Interviewer: A lone tyrosine juts from a loop of this site, beside strands rich in arginine. The target is a PepSY domain-containing protein from a Verrucomicrobiota bacterium, with this sequence: MAKYAPMALLLFCAWSFSNASDKIPISAVPSRVRAAVQYYAPGAQLIDAKVSEDRIYRTVYDCTYLRNVHLGSIKLSSRGQLIDIDESLVIEDVPPAVQATIRKETRQGLIKGIKLDALYGRAVYRVKSYFGNSTRIEISLTITPSGRVVARKISRGLLIFGYNLPTFPRKAQLTDAPNPRLV

The starting design, a 68-residue minibinder, reads: MRSFELKSGDLRLLFDPERGIATMVKGNDIWIINVDESAEDYFDELEAKMSEEDKRAFRRLRRFLRSQ

Here is the predicted structure of the unmutated complex.
Amino acid sequence: MAKYAPMALLLFCAWSFSNASDKIPISAVPSRVRAAVQYYAPGAQLIDAKVSEDRIYRTVYDCTYLRNVHLGSIKLSSRGQLIDIDESLVIEDVPPAVQATIRKETRQGLIKGIKLDALYGRAVYRVKSYFGNSTRIEISLTITPSGRVVARKISRGLLIFGYNLPTFPRKAQLTDAPNPRLV
Amino acid sequence: MRSFELKSGDLRLLFDPERGIATMVKGNDIWIINVDESAEDYFDELEAKMSEEDKRAFRRLRRFLRSQ
């Protein structure tokens, strides 16, 4: 018994980690990791799972899931800490508070994409859109699940050519006072 | 609380303490960032993509905000 237990243990450990970049059965995904998947992506059905070793997080589970008709991926530590998430969404799939924020901040402009993403272990929604009726002014948003704007980025921002930067209201003066040279 | 403004090349950094908003202007782009519990993570993400010159200036803003 003792003669082979250390070697068998080493082989199992080596098999688990040396081949850990490879697929594992969905049933082998720990319950804590599966619970975290449901927390970050409610209704997700896992369709693929891989395990690997990371210097910071140690054991990491990289899972692919199907949620409604969307494919997504999520990377979690064995403790269920969010490392990364990536799922393309349509506006109807985001929480109502986030939907309201998107429509307001973009002035109901044409949405180019909505993505569930991670910001250093926090789930966020990232949005790319045109602003209002424009096809030239683009806005990118980072929004919390509660609908709070973390940041706005305005691309092609001719607003800075001779435009005084205003006192910046949180409702984005850029949404209320577009660049005169663009409009 | 105190405001902040710095120009470094074509980078302009501002902080409006009344609204709690940090603004970065670089070329044709403007970032408008709410300085709250999420800001440090977003600042880390921005800084990671900056040139070394821009990083130095941006770190001055971050040190200022932390001293508030």

How do the two meet?

Designer: The binder's fourth strand pairs with a target strand, and its first helix lies against target Leu119 and that tyrosine, Tyr120. Residues numbered above 100 are the target's. Every structure and binding verdict here is computed, not measured. Each variant is compared with the reference, the best design so far.

Interviewer: Take G20E+E45Q. Gly20 has no steady target contact, while helix residue Glu45 rests on Leu119 and forms a salt bridge with Arg126. What happens?

Designer: The variant is predicted to bind far worse, with no reliable pose. Glutamine keeps glutamate's shape but lacks the charge that suits Arg126. Replacing a flexible glycine could also strain the binder.

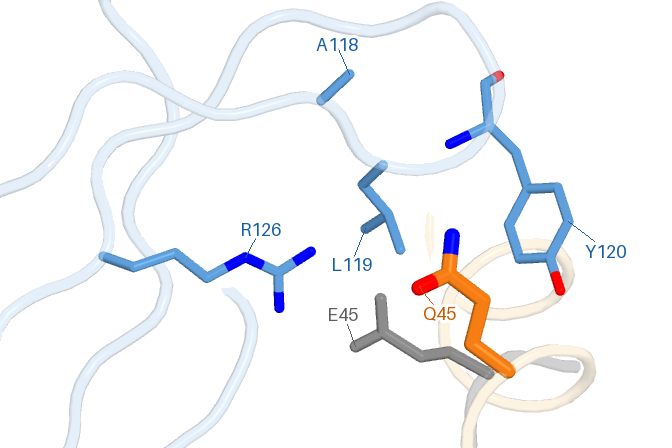
E45Q overlaid on the reference pose near Leu119 and Arg126, with the old side chain gray, the new one orange and target residues blue. These views use one predicted model apiece and draw its polar contacts as dashes; some don't hold up in repeat predictions, and the text doesn't count them.

Interviewer: What about R19K+I33F+E45M? Arg19 is in a loop off the interface, Ile33 on the pairing strand touches Ala151, and Glu45 meets Arg126.

Designer: This is a much poorer predicted binder, and its placement is uncertain. Methionine cannot form the salt bridge, and phenylalanine may crowd the paired strands.

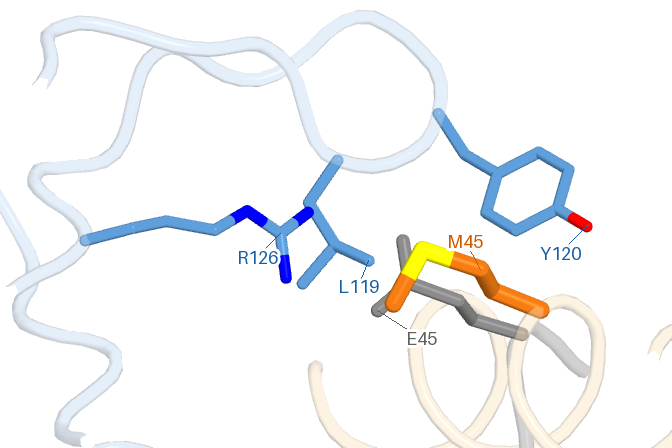
E45M overlaid on the reference pose beside Leu119, Tyr120 and Arg126.

Interviewer: And D16N+D41E+Y42F? Asp16 makes no lasting contact. In the helix, Asp41 touches Leu119 and Tyr120 and pairs with Arg122, while Tyr42 lies against Leu119, Val150 and Ala151.

Designer: The combination is computed to be strongly unfavorable. The pose shifts, yet Glu41 and Phe42 keep the same partners, and Ile30 reaches Arg156. The contacts don't explain the loss.

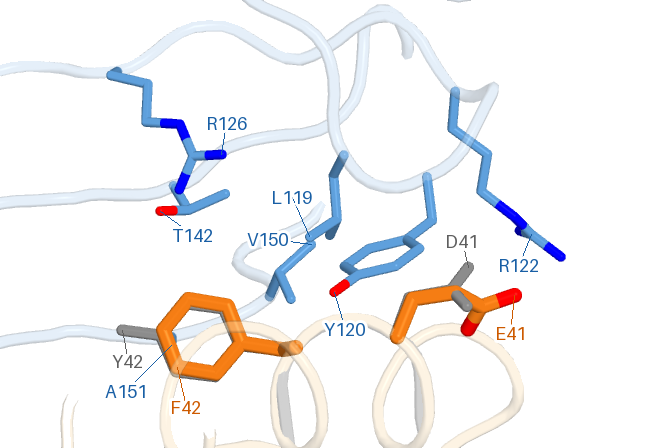
Y42F and D41E among Leu119, Tyr120, Arg122, Val150 and Ala151.

Interviewer: How does I33Q+D41Y fare, changing the residues that touch Ala151 and pair with Arg122?

Designer: It is expected to reduce affinity sharply, and no dependable pose emerges. Glutamine is a polar replacement in a nonpolar contact, and tyrosine may be too bulky beside Tyr120.

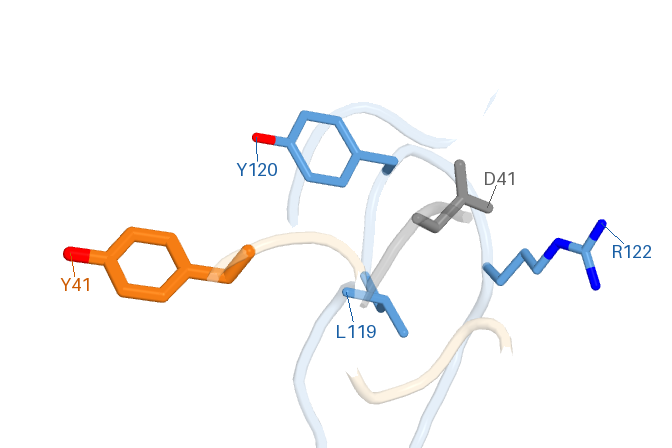
D41Y overlaid on the reference pose near Leu119, Tyr120 and Arg122.

Interviewer: D16I+G20D+E45L alters two strand residues without steady contacts, plus the glutamate on Leu119 and Arg126. The result?

Designer: It is predicted to bind far worse, with no settled position on the target. Leucine could suit Leu119 but offers Arg126 no charge. The strand substitutions might also disturb the fold.

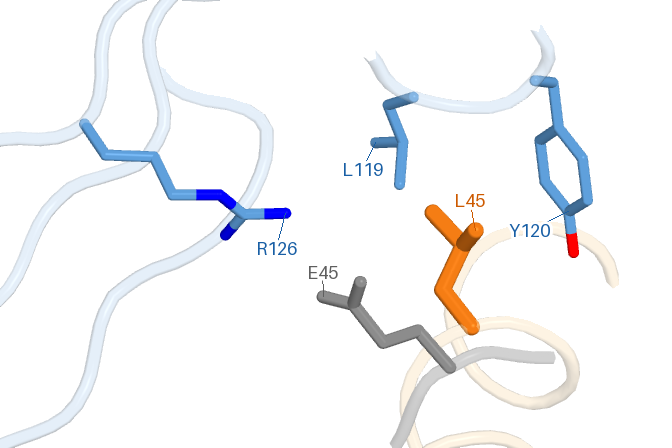
E45L with Leu119, Tyr120 and Arg126.

Interviewer: In D29L+D36E+E45A, the original Asp29 lies against Lys153, loop residue Asp36 pairs with Arg148, and Glu45 with Arg126. What follows?

Designer: A much poorer predicted binder, whose pose can't be trusted. Acids disappear beside Lys153 and Arg126, which plausibly weakens attraction to this basic surface.

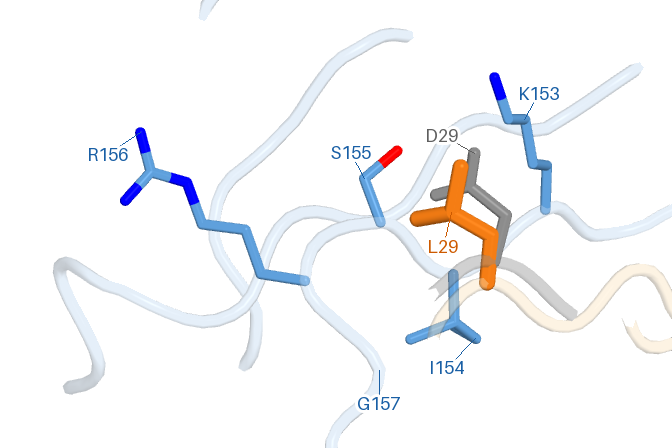
D29L overlaid on the reference pose near Lys153, Ile154 and Ser155.

Interviewer: Consider R12I+N34Q+S38D. Arg12 grazes Leu165. Asn34 hydrogen-bonds to the backbones of Val149 and Val150. Ser38, in the helix, touches Val150 and hydrogen-bonds to Arg122 and Arg148.

Designer: This variant is predicted to bind better and becomes the reference. Asp38 forms salt bridges with both arginines and still touches Val150. Gln34 keeps only the backbone pairing with Val150, Ile12 has no steady contact, and Tyr42 leaves Leu119 as the pose shifts. An acid between arginines is an attractive explanation, though the substitutions aren't tested separately.

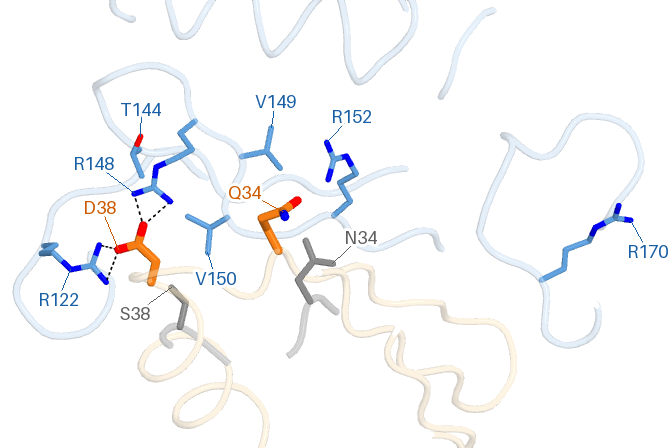
S38D and N34Q near Arg122, Arg148, Val149 and Val150.

Interviewer: What of R2L+D41M+Y42W? Arg2 has no regular partner, Asp41 still pairs with Arg122, and Tyr42 now rests on Val150 and Ala151.

Designer: That is computed to be highly unfavorable, leaving the pose unresolved. Methionine and tryptophan both enlarge the helix face, perhaps beyond the room available.

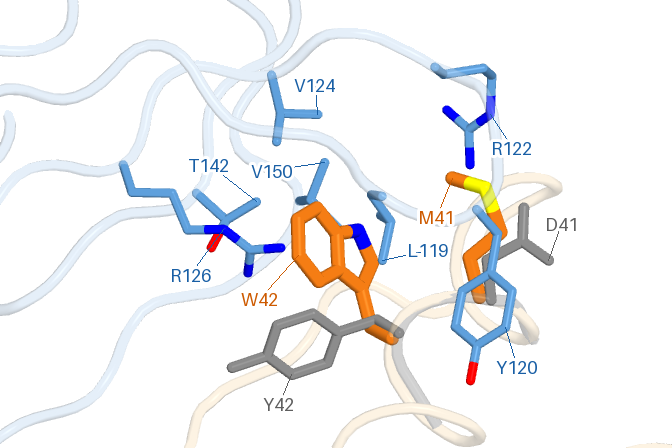
Y42W and D41M overlaid on the reference pose near Leu119, Tyr120, Arg122 and Val150.

Interviewer: And E5P+L14R+D41E? Glu5, on the first strand, has no steady contact. Leu14, on the second, touches target Leu174, and Asp41 meets Leu119, Tyr120 and Arg122.

Designer: These are expected to reduce affinity greatly. The pose moves and Arg14 loses Leu174, while Glu41 keeps its partners and Pro5 gains none. The lost nonpolar contact may matter, as may proline, which interrupts a strand's hydrogen bonding.

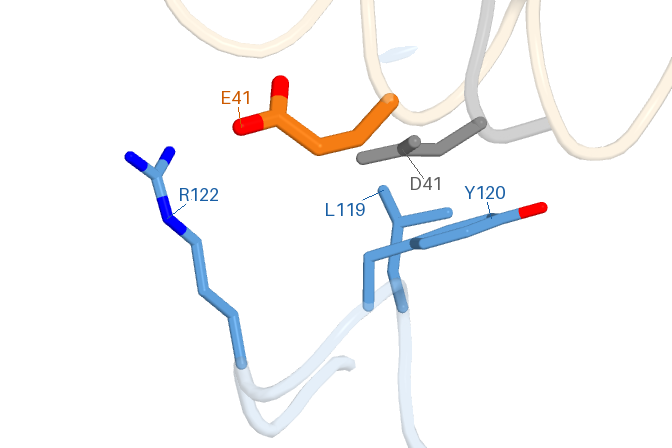
D41E beside Leu119, Tyr120 and Arg122.

Interviewer: With I30E+D44S, the old Ile30 pairs its backbone with Ile154 and also lies against it, and helix residue Asp44 touches Tyr120. How does that compare?

Designer: It is a better predicted binder, so both substitutions carry forward. In the shifted pose, Glu30 keeps the backbone bond but not the packing, and Ser44 still touches Tyr120. Glutamate may suit the nearby Arg156 and Lys171, but no salt bridge appears, so the cause is unclear.

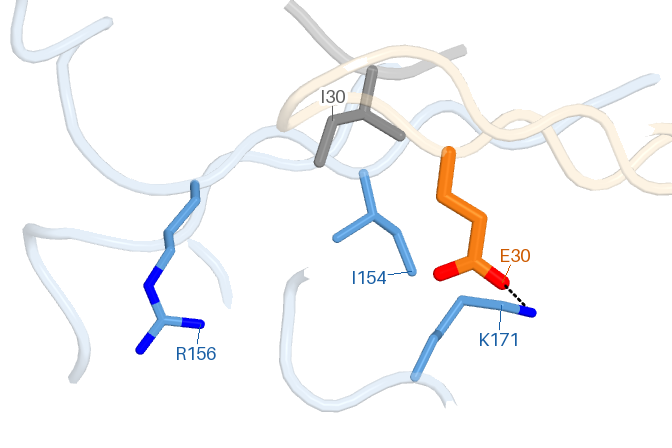
I30E near Ile154, Arg156 and Lys171.

Interviewer: How about E5V+D36L+E45V? Glu5 now brushes Leu174 and Ala177, while Asp36 and Glu45 pair with Arg148 and Arg126.

Designer: The variant is predicted to bind much worse and finds no convincing pose. Nonpolar side chains cannot replace those salt bridges, which probably contributes.

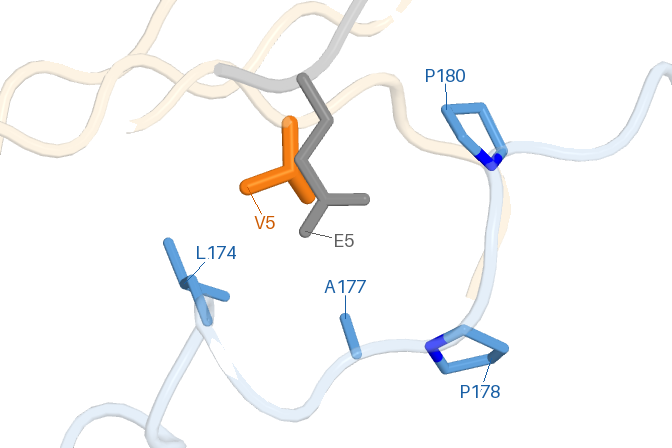
E5V overlaid on the reference pose near Leu174 and Ala177.

Interviewer: A22L+E30I+E45L changes Ala22, a strand residue off the interface, Glu30, backbone-paired with Ile154, and Glu45, the partner of Arg126. What comes of it?

Designer: A far poorer predicted binder, without a reliable placement. Earlier references dock with Ile30, so suspicion falls more on losing Glu45 or crowding the fold with Leu22.

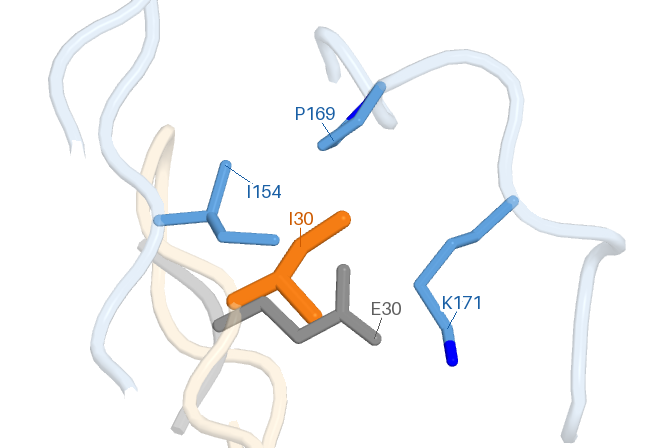
E30I overlaid on the reference pose near Ile154, Pro169 and Lys171.

Interviewer: Then S3I+K7Y+I33L? Ser3 only grazes Pro180 and Arg181, Lys7 grazes Thr175, and Ile33 sits on Ala151.

Designer: This set is computed to be very unfavorable, and the docking is uncertain. Isoleucine branches close to the backbone and favors strands more than leucine does. That could matter, though the other substitutions cloud the picture.

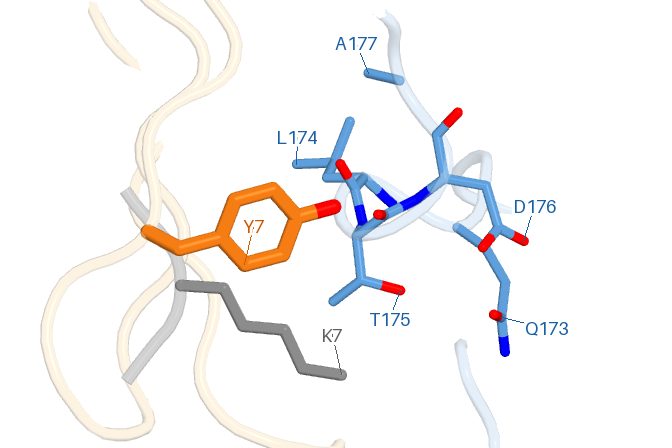
K7Y overlaid on the reference pose near Leu174, Thr175 and Asp176.

Interviewer: What does E18D+D38G do? Loop residue Glu18 has no steady contact, and Asp38 touches Val150 and bridges Arg122 and Arg148.

Designer: It is expected to reduce affinity substantially. Gly38 hardly reaches Arg122, the pose shifts, and binder Glu37 loses a salt bridge it had with Arg148. Since Asp18 also stays off the target, removing Asp38 is the likelier cause. Glycine may loosen the helix too.

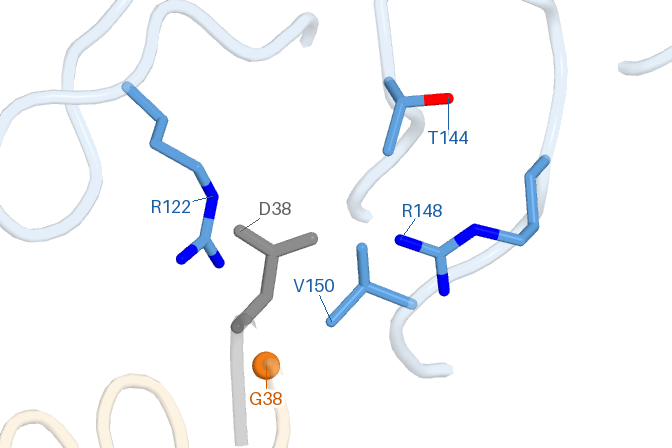
D38G among Arg122, Thr144, Arg148 and Val150.

Interviewer: And I12R+E45F? Ile12 has no lasting partner, and Glu45 still meets Leu119 and Arg126.

Designer: It is predicted to bind far worse, with no credible pose. The starting design docks with Arg12, which points toward Phe45, a bulky ring without the charge to pair with Arg126.

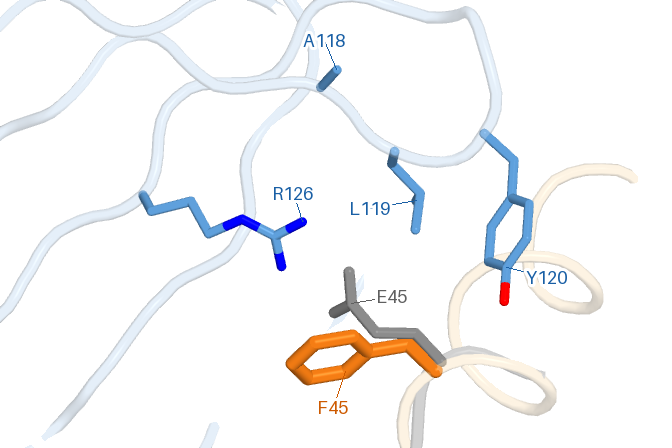
E45F overlaid on the reference pose beside Leu119, Tyr120 and Arg126.

Interviewer: Take E5M+N28P+D41L. Glu5 brushes Leu174 and Ala177, loop residue Asn28 makes a backbone bond with Arg156, and Asp41 pairs with Arg122.

Designer: The result is a much poorer predicted binder. Met5 settles on Leu174, Pro28 keeps the backbone bond, and Leu41 touches Leu119, Tyr120 and Arg122 without a salt bridge. As the pose shifts, Ile32 gains packing on Arg152, but Asp29 loses its salt bridge to Lys153, Glu37 its bridge to Arg148, and Gln34 its backbone bond to Val150. The added packing apparently cannot offset those losses.

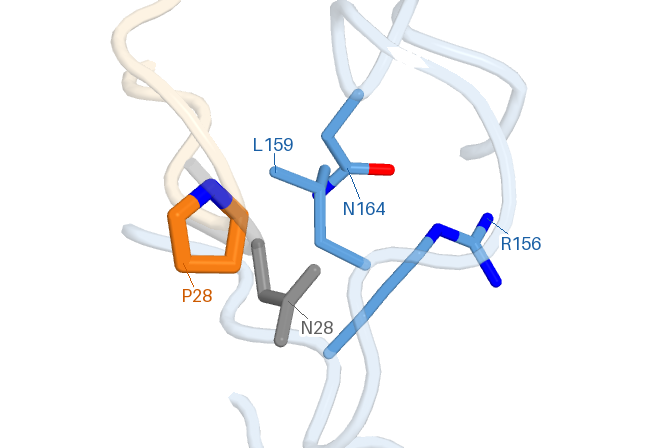
N28P near Arg156, Leu159 and Asn164, with the old binder overlaid on the new pose.

Interviewer: What about K7E+Q34N+D41N? Lys7 skims Thr175, Gln34 is backbone-paired with Val150, and Asp41 meets Leu119, Tyr120 and Arg122.

Designer: These are expected to enhance affinity, and the variant becomes the reference. Asn34 regains the hydrogen bond to Val149's backbone. Asn41 stays on Leu119 and Tyr120 without the salt bridge, Glu7 has no steady contact, and Glu5 reaches Lys171 in the shifted pose. The restored bond may help, and position 41 seems to need a compact polar shape more than a charge.

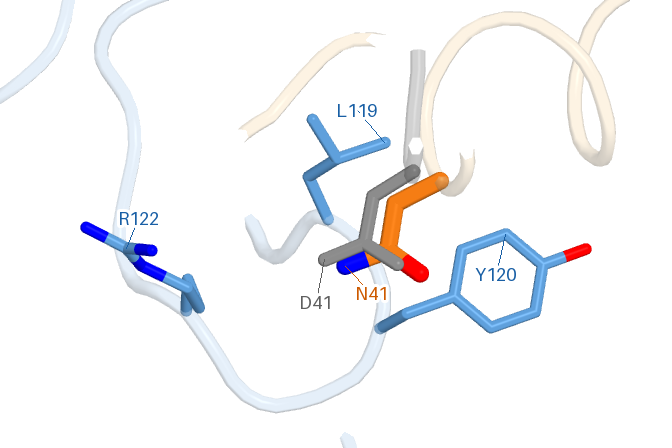
D41N beside Leu119, Tyr120 and Arg122.

Interviewer: Which design comes out best overall?

Designer: That one, carrying K7E+R12I+I30E+S38D+D41N+D44S. It is predicted to bind far better than the start, with a confidently modelled interface. Its sequence is: MRSFELESGDLILLFDPERGIATMVKGNDEWIINVDEDAENYFSELEAKMSEEDKRAFRRLRRFLRSQ

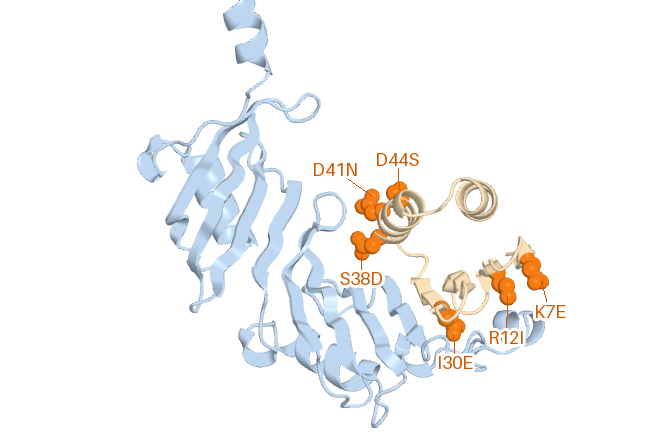
The final complex, with the target pale blue, the binder pale orange and side chains that differ from the start as orange spheres.

Interviewer: So what does this target want from a binder?

Designer: The predictions favor a strand whose backbone pairs with target Ile154, Arg152 and Val150 through binder positions 30, 32 and 34. Position 30 accepts glutamate, and 34 accepts glutamine, though only asparagine also bonds to Val149.

They favor acids facing the basic residues: Asp38 between Arg122 and Arg148, Asp36 and Glu37 at Arg148, Asp29 at Lys153, and Glu45 at Arg126. Nonpolar contact comes from Ile33 on Ala151, Tyr42 on Val150 and Ala151, and Leu14 and Val25 on Leu174. Beside Tyr120, small polar side chains suit positions 41 and 44.

They disfavor removing the acid at 38 or 45, replacing Ile33 or Tyr42, and putting longer or nonpolar side chains at 41. Every variant combines substitutions, so each of these preferences is an inference.